# Side-chain mutations in a minibinder against a Wohlfahrtiimonas DUF4268 domain-containing protein

A surface that mixes hydrocarbon side chains with hydroxyl, amide and charged groups poses a chemical problem: a binder must shield the nonpolar parts from water without leaving the polar ones buried and unpaired. The site examined here, formed by strands and loops of a DUF4268 domain-containing protein from Wohlfahrtiimonas, was of this kind. All structures and binding effects described here were computed, not measured.

Target sequence: MAKSEQKTTTFYQRDYQVRHQWLWSKHNRKLEKCGTLRITLIHPSAQDMPKRIDAWLAQINATQDGERGYYMGGCGLIIESSSPQVMILNLTSGGEDILDSLEWYAQTLSEQVIEPDEAILTRWEELPLYD

Starting binder sequence: NKKLEKPFIQIIENFFGTMSPNDIPAGEAIKDAVIYPGKRLSKESREKIISAAEKLIPKISEEQAIKLLREIIKELQ

Predicted complex (target, then binder):
Amino acid sequence: MAKSEQKTTTFYQRDYQVRHQWLWSKHNRKLEKCGTLRITLIHPSAQDMPKRIDAWLAQINATQDGERGYYMGGCGLIIESSSPQVMILNLTSGGEDILDSLEWYAQTLSEQVIEPDEAILTRWEELPLYD
Amino acid sequence: NKKLEKPFIQIIENFFGTMSPNDIPAGEAIKDAVIYPGKRLSKESREKIISAAEKLIPKISEEQAIKLLREIIKELQ
């Protein structure tokens, strides 16, 4: 029997919280895998989302690594797509602290960017875990 | 929920009207973000969103934008 493949699980609610079931599944029994949360933020009124993301990154003391990359304690971030209306962010962590790390940075993004502006639409993608 | 009707119409008009090939990943994300919650809206709200997309299509030339708008129209019917 072939192993079942892990699939991307997608959520649209603004109050999404990183799930234990994604990170501590049968696909990560040794706690050695990496996980990427792909986060899409959409502002219907063409607000300057890149400036809002820059402000969040500055507030959490993220260190820029290349043109679109950042690192923070326990996580890396890549800006996959950037426009005034849409930001697509790849937030990645791994190892034994993967849940705490992803949860912390997703929560700060929610508190500082999403929650203050009711117009922002969200998509959260729990990508298959990887080595 | 009618709270999403106006934002979905706004993002359709504001984004796809000026979309370029560099914007394809953002366009795909917007399409999905409109379709998935949009299927749960009332028939009246879905029809208004569809109408906004239909009115925009003749005003734009970018074929990928037209394709994404047609997907929205199809899935919200």

The 77-residue binder met the target with two helices. Helix 1 lay against target Ile42, Pro44, Gln85 and Leu121, while helix 2 reached target Tyr12, Ile42, Val86 and Arg123. Each design added one mutation to the working design, the best sequence up to that point, and was compared with it.

Design 1. For the binder carrying I30Y, predicted association with the target was disfavored relative to the starting sequence. Binder Ile30, in helix 2, had rested against target Ile42 and Val86. With tyrosine there, the binder could not be placed reliably, so its new contacts were unknown. A large ring bearing a hydroxyl may have been hard to accommodate against these aliphatic side chains. The starting sequence remained the working design.

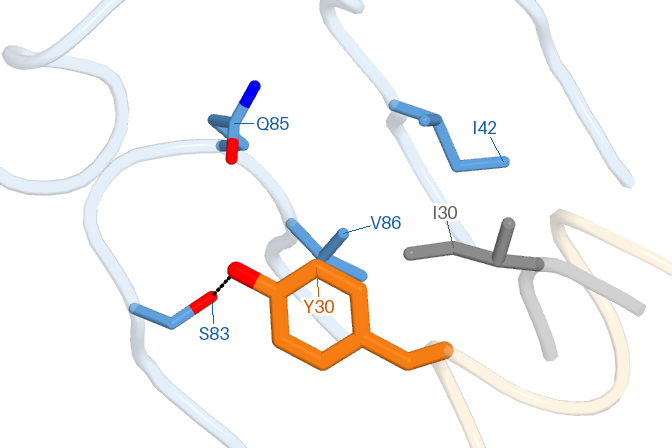
I30Y near target Ile42, Ser83, Gln85 and Val86, with the old side chain in gray, the new one in orange and target residues in blue. These views use one predicted model apiece and draw its polar contacts as dashes; the discussion ignores those that don't recur across predictions.

Design 2. The N14M variant was set against the working design, and its modelled binding was indistinguishable. Binder Asn14, in helix 1, had formed a hydrogen bond to the backbone of target Pro44. Methionine lay against target Ser45 instead, and binder Gln10 lost its contact with target Pro44. The new packing may have offset these losses, and the mutation was not retained.

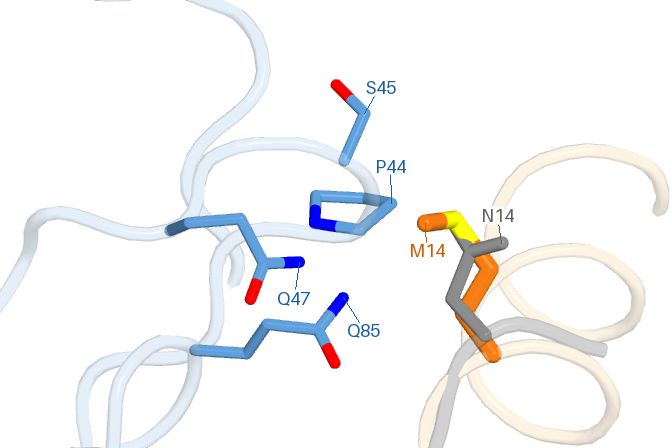
N14M with target Pro44, Ser45, Gln47 and Gln85.

Design 3. N14S was predicted to be neutral for binding. Serine preserved the hydrogen bond that asparagine had made to the backbone of target Pro44, and its own backbone formed another with target Gln85. Hydrogen bonds at an interface replace bonds to water, which may explain why the addition brought no clear benefit. The binder kept Asn14.

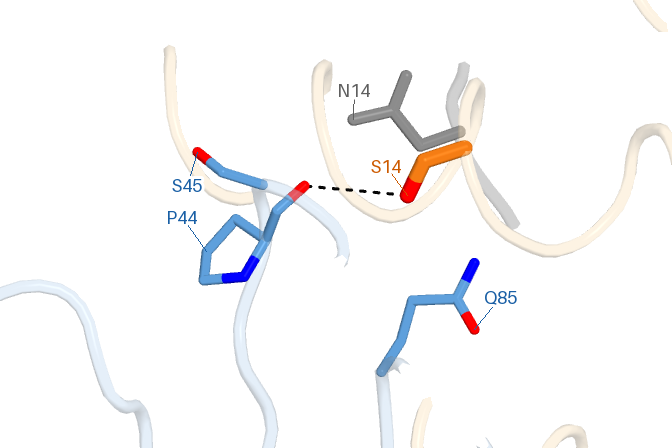
N14S with target Pro44, Ser45 and Gln85.

Design 4. Once A33I was introduced, the computed interaction between binder and target strengthened greatly. Binder Ala33, in helix 2, had only grazed target Tyr12 and Ile42, whereas isoleucine settled among target Tyr12, Thr40, Ile42, Leu121 and Arg123. Binder Pro7 also shifted from target Pro44 to Leu121. The larger, branched side chain probably filled a space that alanine had left open, burying nonpolar surface on both partners. This variant became the working design.

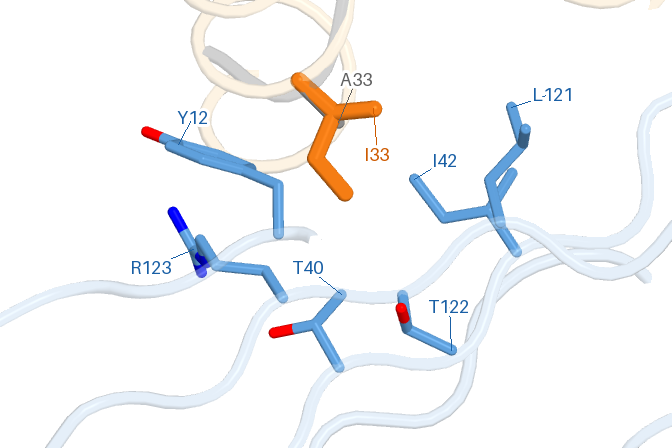
A33I with target Tyr12, Thr40, Ile42, Leu121, Thr122 and Arg123.

Design 5. The binder was modified through I30A, and its predicted affinity rose. Isoleucine had packed against target Ile42 and Val86, while alanine made only a glancing contact with Ile42. Binder Phe15 gained contact with target Val86, although binder Pro7 left target Leu121 and binder Ile11 left target Gln85. Given the result with tyrosine, a plausible reading was that bulk at position 30 hindered the seating of the helices. I30A was carried forward with A33I in the working design.

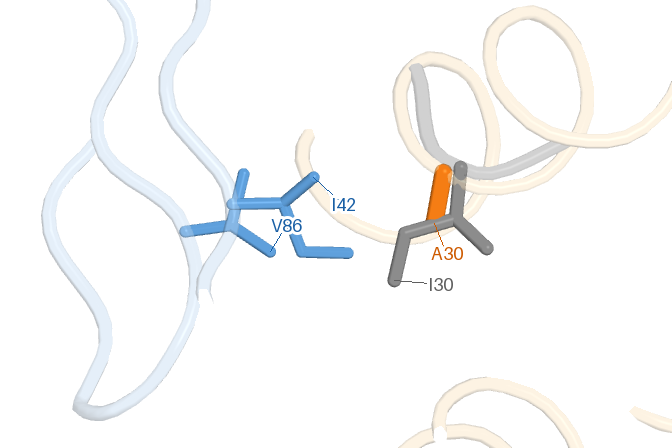
I30A with target Ile42 and Val86.

Design 6. For the binder carrying P7A, modelled association was on par with the working design. In that design, binder Pro7 of helix 1 lay against target Pro44, and alanine did the same. A salt bridge appeared between binder Lys3 and target Glu118 without evident benefit. Either small nonpolar residue seemed adequate here, and the proline was kept.

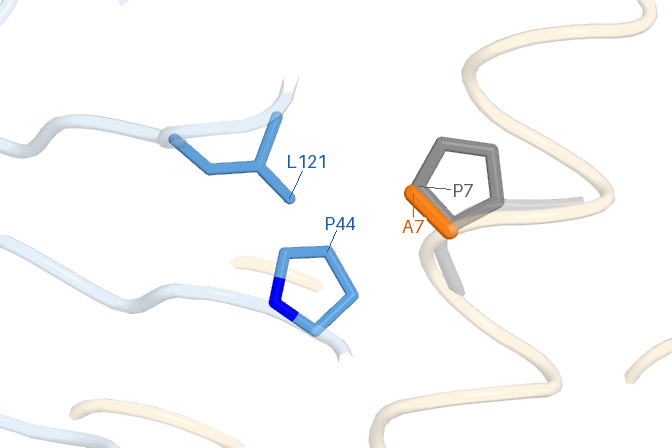
P7A with target Pro44 and Leu121.

Design 7. When the I33M variant was compared with the working design, its predicted binding was much the same. Like isoleucine, methionine contacted target Tyr12, Ile42, Leu121 and Arg123, but it exchanged Thr40 for Thr122. A flexible hydrophobic chain of similar volume apparently filled the space about as well as a branched one. Ile33 stayed in the binder.

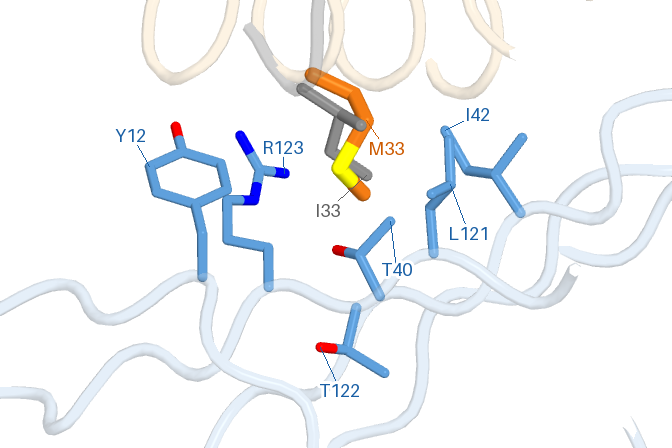
I33M with target Tyr12, Thr40, Ile42, Leu121, Thr122 and Arg123.

Design 8. D32S was neutral for computed binding. Binder Asp32, in helix 2, had formed a salt bridge with target Arg123. Serine packed against that arginine and hydrogen-bonded to both it and target Tyr12. Binder Ala29 and Ile33 gained contacts with target Thr40 and Thr122, respectively, while binder Phe15 lost target Gln85. Neutral polar contacts thus seemed able to stand in for the charge pair. The mutation was not adopted.

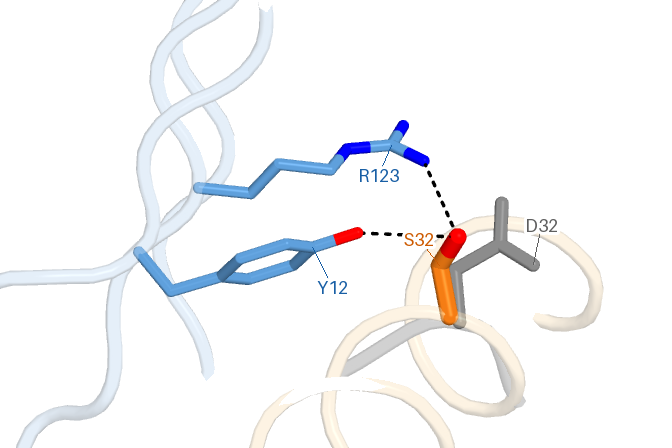
D32S with target Tyr12 and Arg123.

Design 9. Once A30G was introduced, the predicted interaction weakened sharply. Binder Ala30 had only brushed target Ile42, and the glycine variant gave no dependable bound arrangement from which to read contacts. So light a contact hardly explained the loss. Glycine's flexibility may have destabilized helix 2, leaving alanine as the residue tested here that best combined small size with support for the helix. The binder retained Ala30.

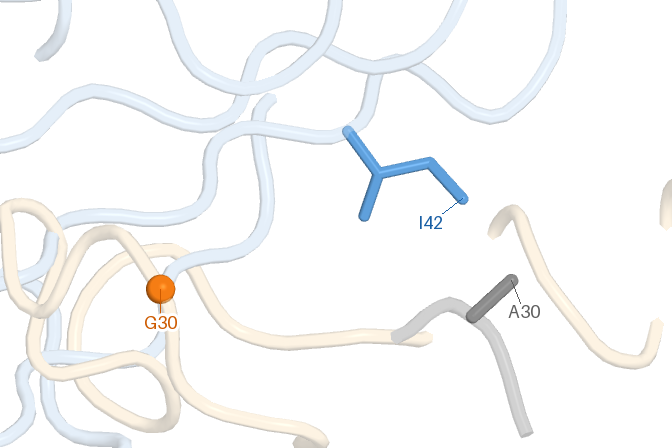
A30G, superimposed on the earlier design's pose, with target Ile42.

Design 10. With the binder modified through P37Q, its expected affinity held steady. Binder Pro37, in helix 2, had leaned on target Tyr12, which glutamine scarcely reached. Target Thr40 gained contact with binder Ala29 and lost it with binder Ile33, and binder Phe15 parted from target Gln85. The looser contact with the tyrosine appeared tolerable, but the working design was left unchanged.

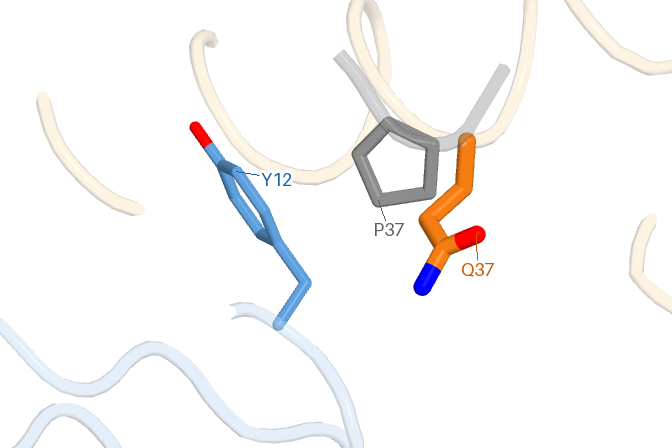
P37Q with target Tyr12.

Design 11. For the binder carrying A29G, predicted association was comparable to that of the working design. Binder Ala29, in helix 2, had made marginal contacts with target Thr40, Ile88 and Arg123, and glycine made similarly faint ones with Thr40, Ile42 and Arg123. Binder Ile33 additionally reached target Thr122. The methyl group seemed dispensable, suggesting that glycine's cost at neighboring position 30 involved more than a general dislike of helices. The mutation was not carried forward.

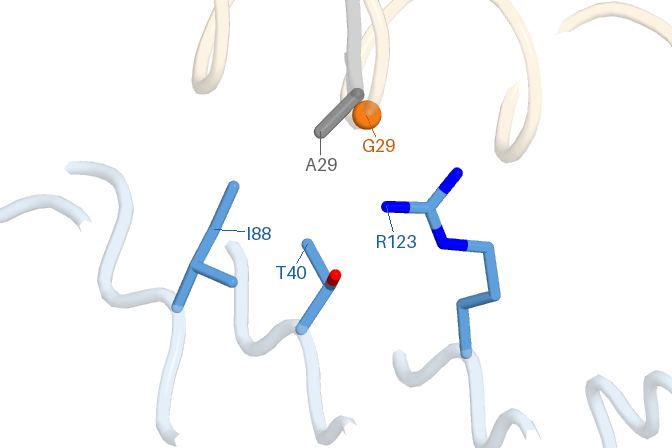
A29G with target Thr40, Ile88 and Arg123.

Design 12. The I11M variant was set against the working design, and its modelled binding was far inferior. Binder Ile11, in helix 1, had packed against target Ile42 and Pro44. Methionine kept these contacts and extended to target Leu121, as did binder Pro7, so the contacts alone did not explain the decline. Isoleucine's compact, branched shape may have fitted better, or methionine may have paid more to hold its flexible chain still. The isoleucine was kept.

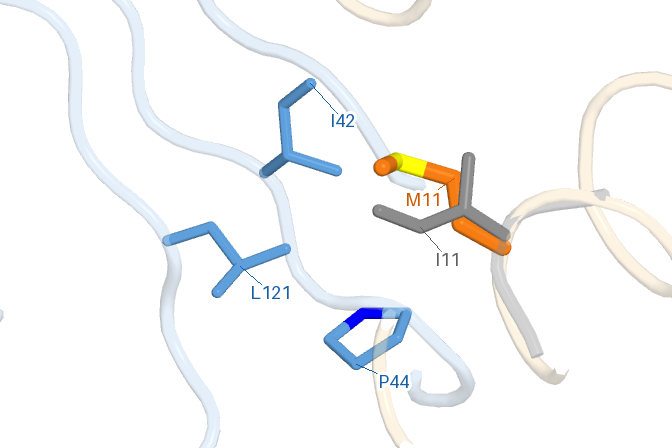
I11M with target Ile42, Pro44 and Leu121.

Design 13. N14Q was neutral for predicted binding. Glutamine, one methylene longer than asparagine, gave up the hydrogen bond to the backbone of target Pro44 and rested against target Ser45. Methionine and serine had also been tolerated in the starting sequence, so this bond appeared to contribute little on balance. The binder again kept Asn14.

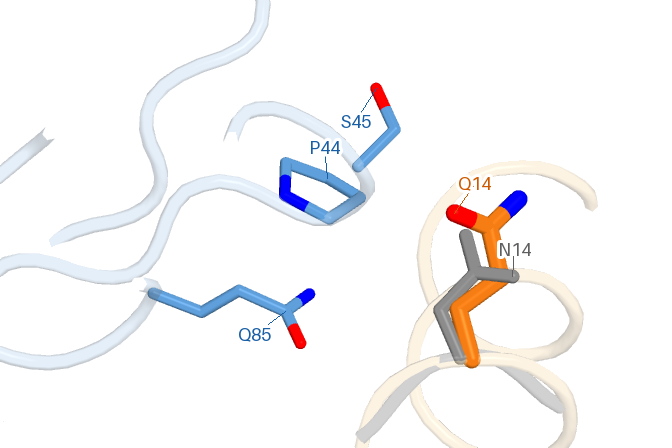
N14Q with target Pro44, Ser45 and Gln85.

Design 14. After P37A was introduced, the computed interaction weakened. Proline's packing against target Tyr12 disappeared, and alanine found no lasting contact with the target. The shifts elsewhere, involving binder Phe15, Ala29 and Ile33, matched those seen with the tolerated glutamine. The difference may therefore have lain at the tyrosine, which glutamine still touched lightly. Pro37 remained in the binder.

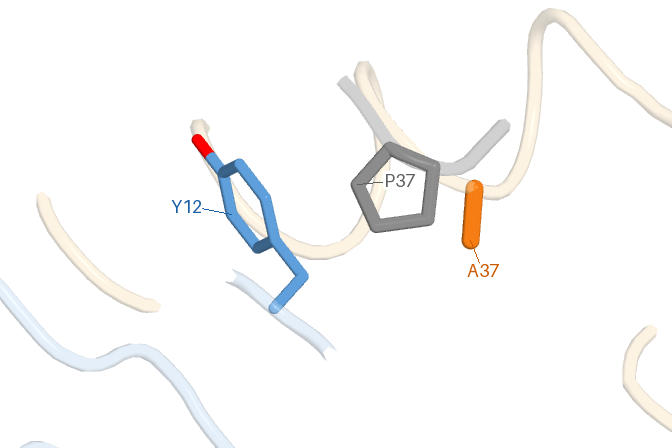
P37A with target Tyr12.

Design 15. The binder was altered through F8M, and its predicted affinity stayed about level. Binder Phe8, in helix 1, had lain against target Leu121, whereas methionine made no persistent contact with the target. The ring's contribution was apparently modest, perhaps because binder Ile33 also covered that leucine. The mutation was not retained.

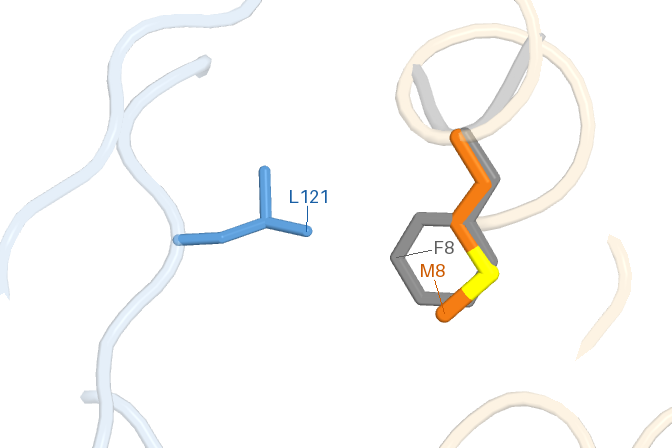
F8M with target Leu121.

Design 16. For the binder carrying P25H, modelled association was on par with the working design. Binder Pro25, in helix 2, had only skimmed target Ser81 and Ile88, and histidine did likewise. The position probably lay at the rim of the interface, where a larger, more polar ring could remain in water. The proline was kept.

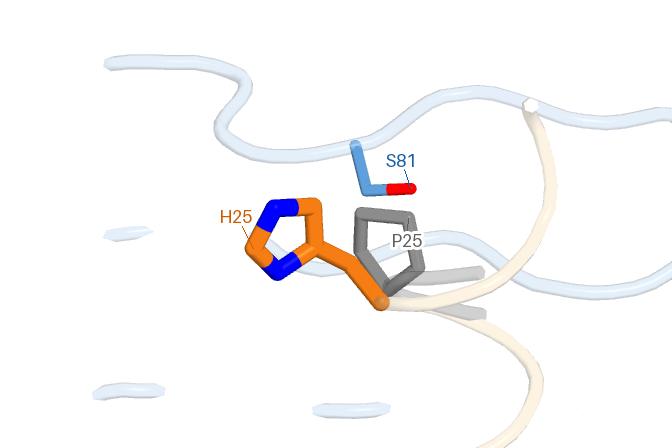
P25H with target Ser81.

Design 17. Set against the working design, the I33H variant showed far poorer predicted binding. Histidine retained isoleucine's contacts with target Tyr12, Ile42, Leu121 and Arg123, traded Thr40 for Thr122, and hydrogen-bonded to the Thr122 backbone. Methionine had touched the same residues without penalty, which pointed to the nature of the side chain. Burying a flat, polar imidazole probably cost more than the hydrogen bond repaid. The binder retained Ile33.

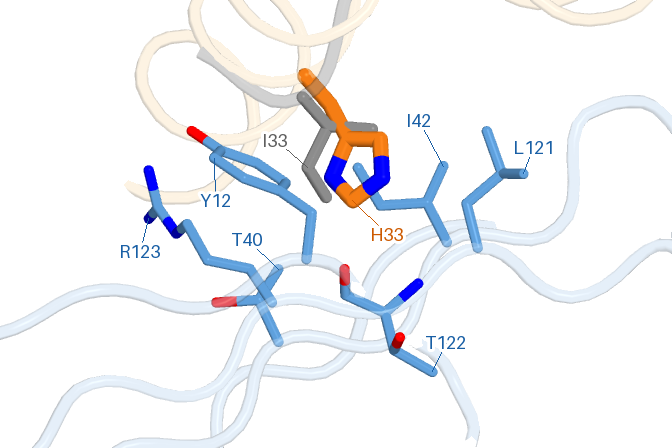
I33H with target Tyr12, Thr40, Ile42, Leu121, Thr122 and Arg123.

Design 18. Q10F was predicted to be unfavorable for binding. Binder Gln10, in helix 1, had rested on target Pro44, and so did phenylalanine, leaving no explanation in the contacts. The ring may have added exposed hydrophobic surface where an amide was better suited. The mutation was discarded.

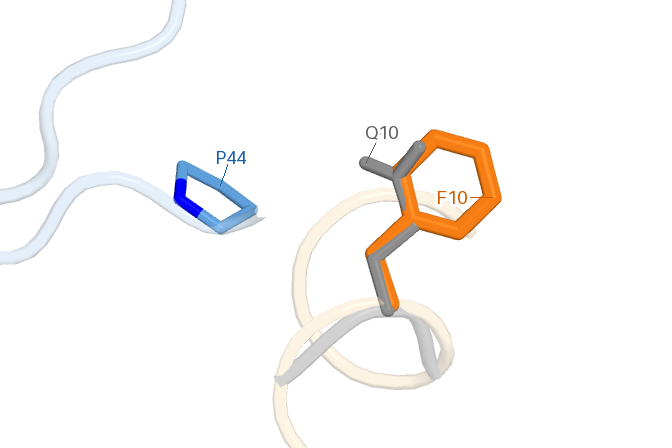
Q10F with target Pro44.

The best design overall was design 5, which carried A33I and I30A. Its predicted binding was far better than that of the starting sequence, and its interface was modelled with confidence.

Final binder sequence: NKKLEKPFIQIIENFFGTMSPNDIPAGEAAKDIVIYPGKRLSKESREKIISAAEKLIPKISEEQAIKLLREIIKELQ

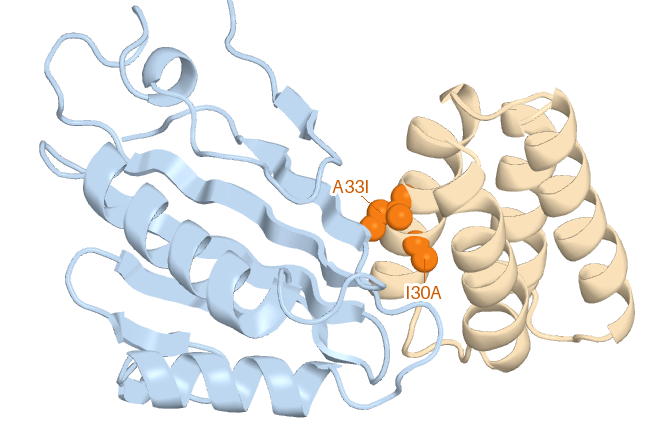
The whole final complex, with the target in pale blue, the binder in pale orange and the side chains changed by I30A and A33I as orange spheres.

Taken together, the predictions favored a closely fitted hydrophobic center around target Ile42. Binder position 33 called for a sizeable nonpolar side chain, isoleucine or methionine, reaching also to target Tyr12, Leu121 and Arg123, and both alanine and histidine fared far worse than isoleucine there. Position 11 favored isoleucine against target Ile42 and Pro44, and here methionine was a poor substitute. Position 30 favored alanine, with glycine and the bulkier isoleucine and tyrosine to be avoided.

Around this center, the predictions favored a residue at binder position 37 that could touch target Tyr12, proline or glutamine rather than alanine, and glutamine over phenylalanine at position 10. Position 32 accepted either aspartate or serine as a polar partner for target Arg123, and positions 7, 8, 14, 25 and 29 tolerated the replacements tried. Binder Phe15 on target Gln85 and Val86, binder Ala26 on target Val86 and binder Tyr36 on target Tyr12 completed the interface but were never varied. Added hydrogen bonds and salt bridges brought no predicted gain in these designs, and the improvements came from adjusting the size of nonpolar side chains on helix 2.